# Editing a minibinder against a YdaS family protein

The target was a YdaS family helix-turn-helix protein from Arsenophonus.

Target sequence: MERQTKEKIMSRYTQAEIANYFGCKQQSVAQWLSRSIPSQRVIPLCEMLKWNITPHELRPDIYPNPTDGIPADKQNTI

Starting binder sequence: SITDDEAQLLFEEFIDDVDRNMGTGTTKVVKKLAKLVGSAKKAKKLVAKAVKLVKNDDNNNEEWDSLYESFKTVIKSA

Co-folded model of the target and the binder:
């Protein structure tokens, strides 16, 4: 995971808090941050962070365009 | 063939199964994994490593990554 993306996530929540949200081990979250997040967890993480992180930032290989995976209402600041 | 995303999700489920069963014994986890990978020997080896890591409850990312790579190799070769 890109350093800037990791820093954005960690500015809001600890690894332990993210793990509690997903009901998994903290070390699994550490692995996401050091390697990559599984595709099925991308959208739930974006939702947790209230779309302050995009699917493109988490998995640019799956979401190649900056707005891919973002709900239409989140792409426009309402 | 199994993808890296599928392997990572299977690994996370495997770790959660080990964690839930450590107090009562991991025989069920070994049997479940043995069916998945087609080898009781490989399944026992992976479960033993996982019990050791989950039991220690420290932030050992290198050992977690090593276990994940071993797990991924075994399930992709099954």
């Amino acid at each position: 995971m890109e350093r800037q993306t990791k820093e954005k996530i960690m500015s809001r929540y600890t690894q332990a808090e993210i793990a509690n949200y997903f009901g998994c081990k903290q070390q699994s979250v550490a692995q996401w941050l050091s390697r990559s997040i599984p595709s099925q967890r991308v959208i739930p993480l974006c939702e947790m962070l209230k779309w302050n992180i995009t699917p493109h930032e988490l998995r640019p290989d799956i979401y190649p365009n900056p707005t891919d995976g973002i709900p239409a209402d989140k792409q426009n600041t309402i | 063939s199994i993808t890296d995303d599928e392997a990572q999700l299977l690994f996370e489920e495997f770790i959660d199964d080990v964690d839930r069963n450590m107090g009562t014994g991991t025989t069920k986890v070994v049997k479940k994994l043995a069916k998945l990978v087609g080898s009781a020997k490989k399944a026992k080896k992976l479960v033993a490593k996982a019990v050791k890591l989950v039991k220690n409850d420290d932030n050992n990312n290198e050992e977690w990554d090593s276990l994940y790579e071993s797990f991924k190799t075994v399930i992709k070769s099954a």

Every structure and every change in binding described here came from computation, not from measurement.

1. The predicted result for D19->W + E69->Q was a setback. Binder D19, in helix 1, had formed a salt bridge with target K25, and binder E69, in helix 4, another with target R35. With both acids replaced, the binder could not be placed reliably on the target. Lost charge pairing was a plausible cause, though neither edit could be blamed individually.

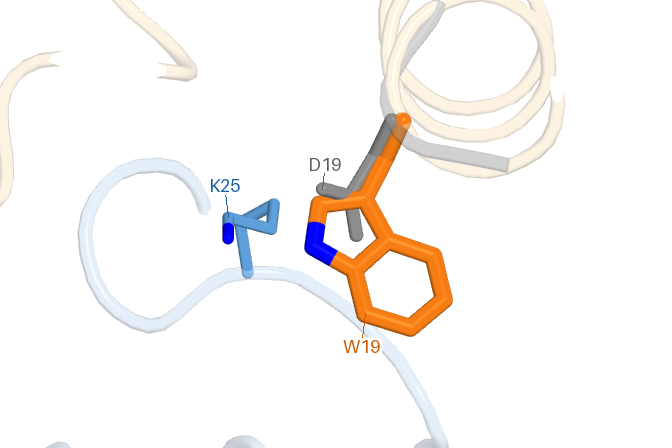
D19->W overlaid on the earlier design's pose, with the old side chain in gray, the new one in orange and target K25 in blue. In every panel, a dashed line is a polar contact in that particular model; the description keeps to bonds found in a majority of the models.

2. For F11->W, the predicted binding outlook was negative. Binder F11, in helix 1, had only grazed target Q31, yet the variant had no dependable bound arrangement. The larger indole ring may have been hard to accommodate, but so faint a contact did not explain the result.

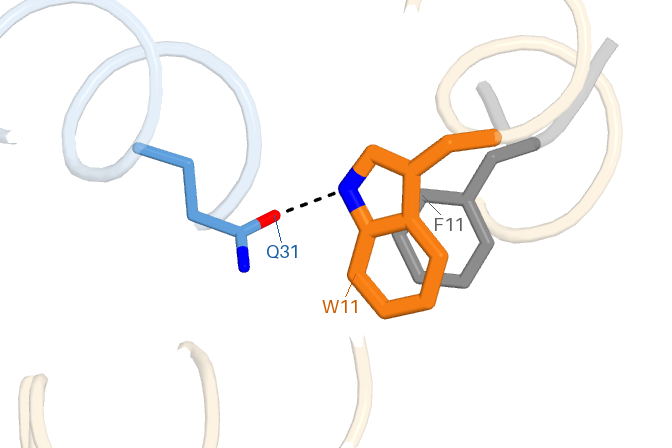
The F11->W edit beside target Q31.

3. The binder was changed by D5->E + D65->P, and predicted binding was impaired. Binder D5 had rested against target P38 and S39, hydrogen-bonded to S39 and paired with R59. Binder D65 had bonded to target Q31 and paired with R35. The variant's placement was uncertain. Glutamate might have overshot a site fitted to aspartate, or proline might have distorted helix 4.

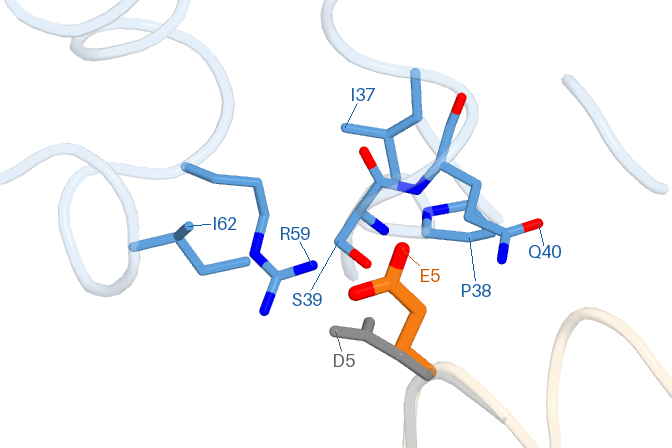
D5->E overlaid on the earlier pose, near target P38, S39 and R59.

4. The model indicated that L9->Q weakened the interface. Binder L9, in helix 1, had lain against target P38 and Q40, and with glutamine no convincing complex emerged. A polar amide was probably a poor substitute for leucine beside the nonpolar proline ring.

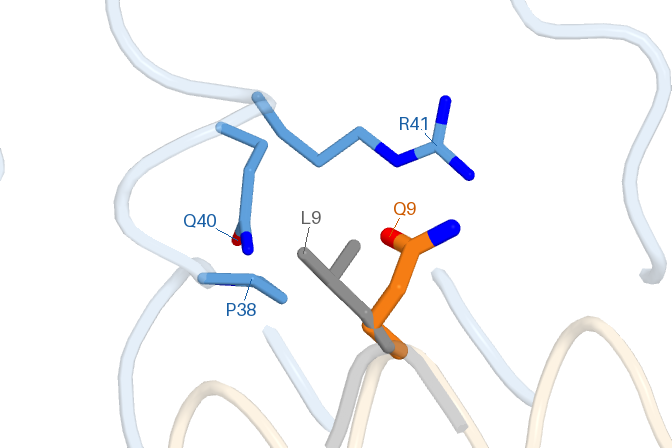
The L9->Q edit with target P38, Q40 and R41.

5. In summary, D5->H + E12->Y was a predicted setback. Binder D5 had paired with target R59, while binder E12 had sat against target S28 and W32, hydrogen-bonded to W32 and formed a salt bridge with R41. The variant could not be positioned with confidence. Both edits put a ring where an acid had faced an arginine, so either could have done the damage.

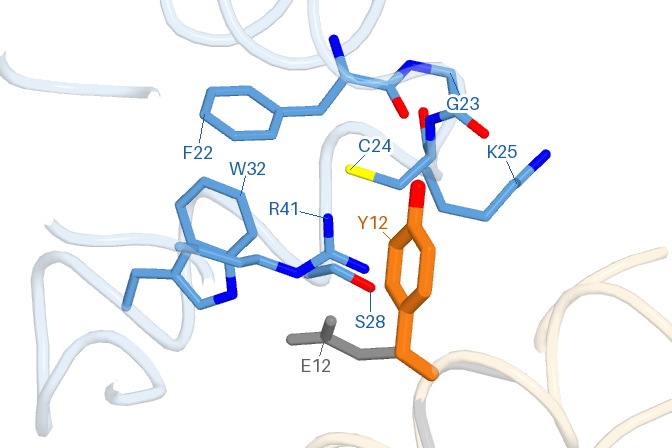
E12->Y overlaid on the earlier pose, near target S28, W32 and R41.

6. The computed outlook for L9->A was unfavorable. Alanine kept the position nonpolar but lacked the branch with which leucine had reached target P38 and Q40, and the binding mode became unclear. Together with the glutamine variant, this suggested that the position needed both bulk and hydrophobic character. The starting design remained the running best.

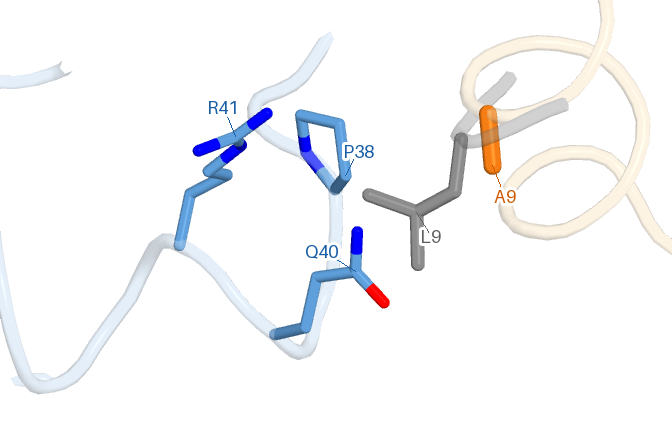
The L9->A edit with target P38, Q40 and R41.

7. The binder received D16->E, and what followed was a large enhancement in predicted binding. Binder D16, in helix 1, had only skimmed the target loop of G23, C24 and K25. Glutamate hydrogen-bonded to the backbone of K25, apparently because its extra methylene brought the same charge within reach. Elsewhere, binder W64 gained contact with target Q31, while binder D5 lost a hydrogen bond to target S39 and binder L9 lost contact with target P38. This variant became the running best.

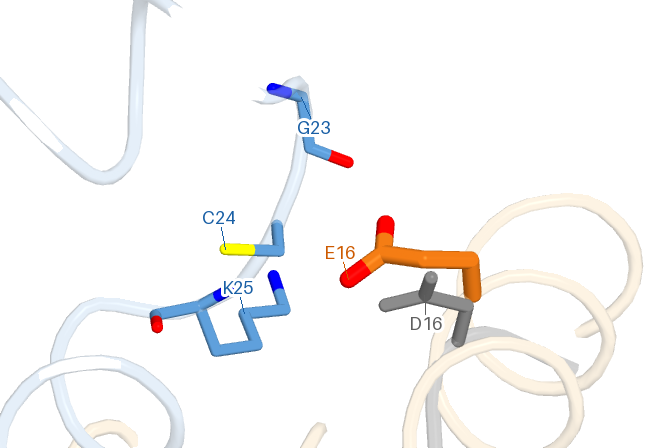
The D16->E edit beside target G23, C24 and K25.

8. According to the model, L36->K + D65->S strengthened the interface. Binder position 36, in helix 2, had no lasting contact with the target before or after. Binder D65 had hydrogen-bonded to target Q31, whereas serine only brushed Q31 and R35. Binder W64 also drew away from target Q31, and binder Y68 from target R35. These losses did not explain the gain, and neither edit could be credited alone. Both were carried forward in the running best.

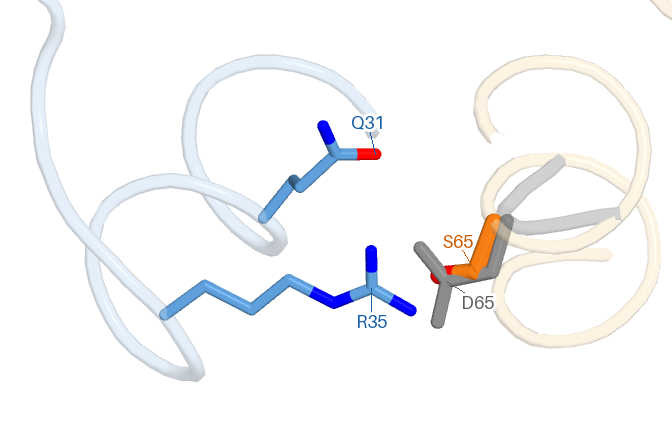
The D65->S edit with target Q31 and R35.

9. The prediction for N60->V amounted to a large setback. Binder N60, in a loop, had hydrogen-bonded to target Q27, but valine has no polar side-chain group and made no persistent contact. The bond from binder Q8 to the backbone of target S36 also disappeared, suggesting a disturbance that spread beyond the loop.

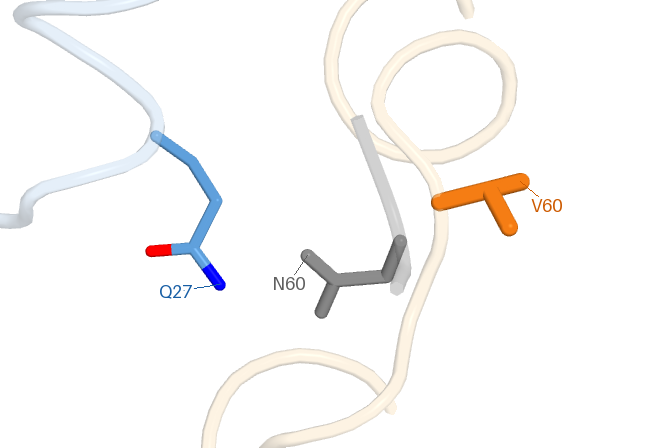
The N60->V edit beside target Q27.

10. With F11->W + D19->S, the modelled binding outlook was strongly negative. In the running best, binder F11 had no consistent target contact, while binder D19 lay against target K25 and formed a salt bridge with it. The variant yielded no trustworthy complex. Serine could not supply that charge, but tryptophan had already fared poorly alone, so both edits were suspect.

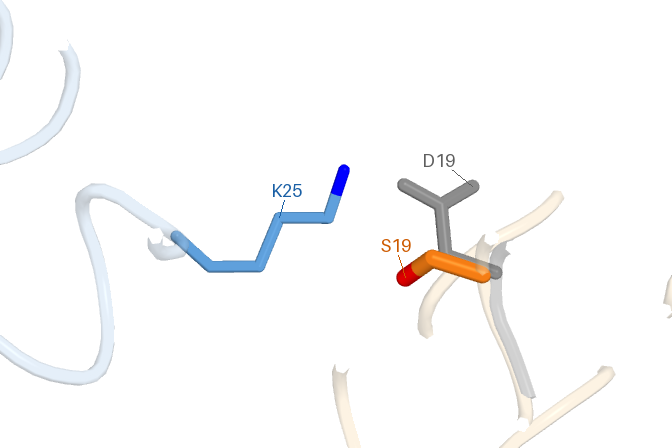
D19->S overlaid on the earlier pose, beside target K25.

11. The binder was altered by Q8->M + F11->W, and predicted binding was severely impaired. Binder Q8 had touched target P38 and hydrogen-bonded to the backbone of S36. Methionine gave up that bond and settled against target Q31, W32 and P38, while the new tryptophan met Q31. Binder D5, L9 and I15 gained contacts too, but binder D57 and N60 lost their bonds to target Q27, and binder W64 left target K25. The added packing seemingly could not repay these losses.

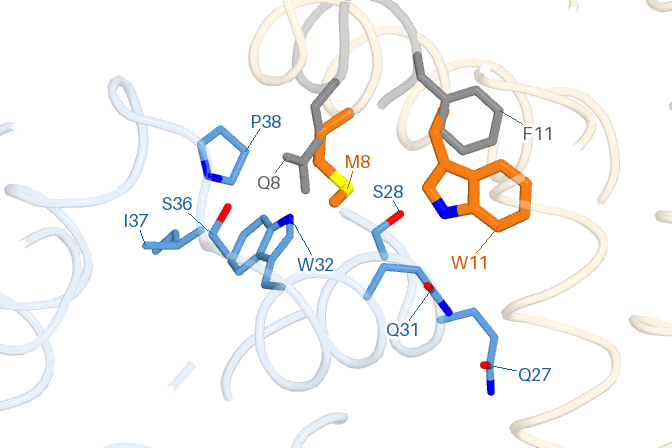
Q8->M + F11->W among target residues including Q31, W32, S36 and P38.

12. In the model, D19->S greatly weakened the interface. With binder D19 no longer there to pair with target K25, the binder found no well-defined position. This isolated one edit of variant 10 and showed that it was harmful by itself, probably because a short, neutral serine could not stand in for a carboxylate facing lysine.

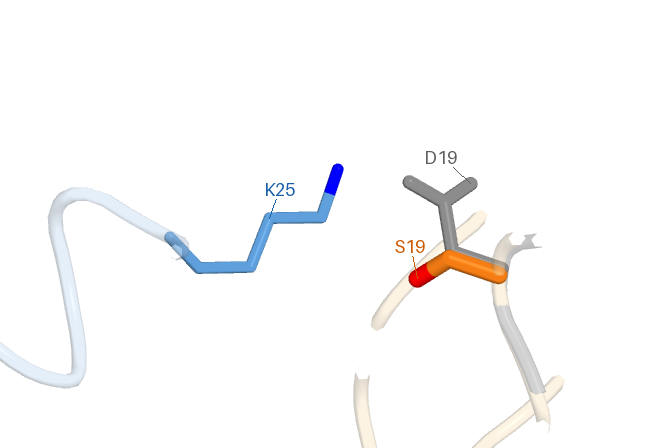
The lone D19->S edit overlaid on the earlier pose, with target K25.

13. The computed verdict on E12->V + E69->K was a large setback. Binder E12 had engaged target S28, W32 and R41, and binder E69 had paired with target R35. No reliable arrangement was found for the variant. Valine could offer neither the hydrogen bond nor the charge of glutamate, and lysine would have faced a like charge, but their effects were not separated.

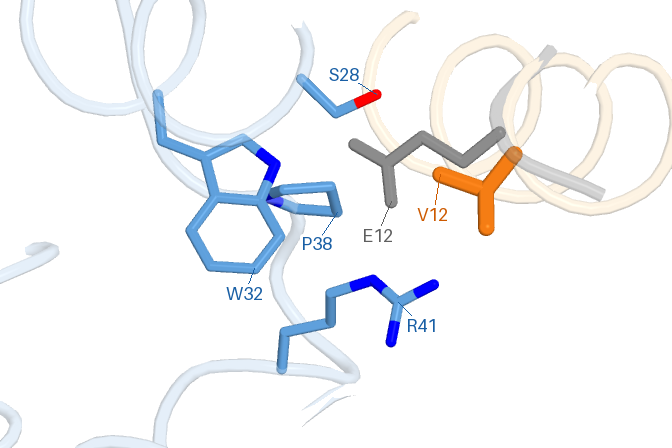
E12->V overlaid on the earlier pose, with target S28, W32, P38 and R41.

14. For Q8->E + S65->E, the predicted outlook was much poorer. Binder Q8 had bonded to the backbone of target S36, and binder S65 had lightly touched target Q31 and R35. The variant's bound position was unresolved. Unlike glutamine, charged glutamate cannot donate a side-chain hydrogen bond, which may have mattered, although neither edit was tested alone. Extra acid was evidently not always helpful against this basic surface.

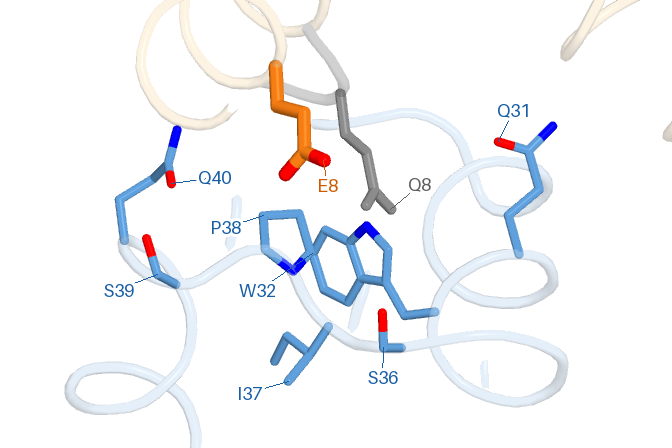
The Q8->E edit near target W32, S36, I37 and P38.

15. The binder took the edit N60->I, and a large drop in predicted binding followed. Isoleucine could not reproduce the hydrogen bond from binder N60 to target Q27, and the complex became uncertain. As with valine, a hydrophobic, beta-branched residue may have suited neither the polar surroundings nor the shape of the loop.

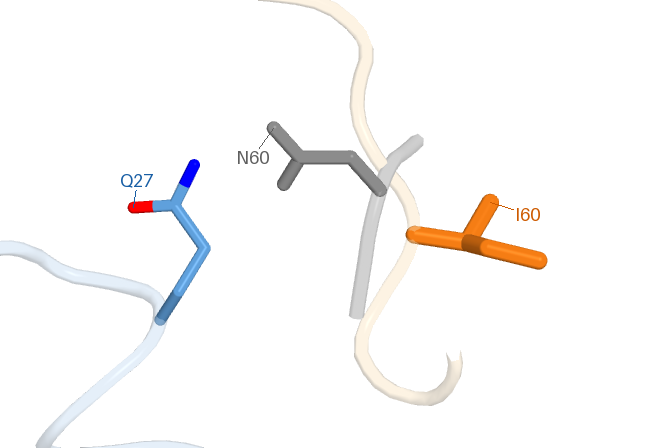
N60->I overlaid on the earlier pose, beside target Q27.

16. The model indicated that E63->K + S77->A strengthened the interface. Neither binder position, both in helix 4, held a stable target contact before or after. Nearby, target Q27 traded its bonds with binder N60 and the D57 backbone for bonds with the D57 side chain and the D58 backbone. Binder E16 also replaced D19 in lying against target K25. The benefit was presumably indirect and could not be assigned to either edit. Both joined the running best.

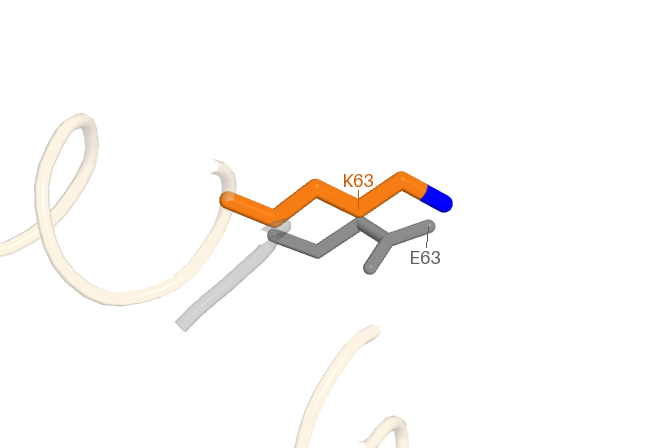
The E63->K edit, with no target residue close enough to be drawn.

The best design overall was variant 16, carrying D16->E + L36->K + E63->K + D65->S + S77->A. It was predicted to bind far better than the starting design, and its modelled interface was a confident one.

Final binder sequence: SITDDEAQLLFEEFIEDVDRNMGTGTTKVVKKLAKKVGSAKKAKKLVAKAVKLVKNDDNNNEKWSSLYESFKTVIKAA

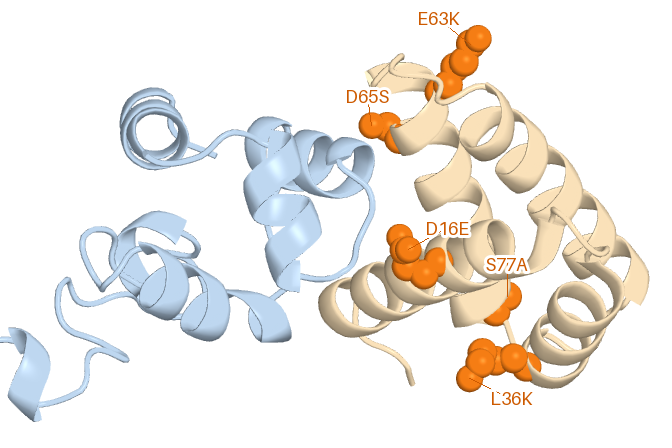
The final complex, with the target in pale blue, the binder in pale orange and side chains that differ from the start as orange spheres.

For this target, the predictions favored well-placed acids facing basic residues: binder D5 with target R59, E12 with target R41 and W32, D19 with target K25, and E69 with target R35. Of these, only D19 was edited alone. At binder position 16 they favored glutamate, long enough to reach the backbone of target K25. They also favored a bulky nonpolar leucine at binder position 9, finally against target Q40 and R41, and, on the evidence of paired edits, glutamine at position 8 for the backbone of target S36.

Around target Q27 and Q31, the favored design offered mostly polar partners. Binder D57, D58 and N59 hydrogen-bonded to Q27, binder N61 and S65 bonded to Q31, and binder W64 lay against both. Asparagine was preferred at binder position 60, perhaps for loop shape, since its own bond proved dispensable.

The predictions argued against removing the salt-bridging acids of the final interface, making binder position 9 small or polar, and placing tryptophan at 11 or beta-branched hydrophobic residues at 60. More packing was no guarantee of better predicted binding when hydrogen bonds were lost along with it.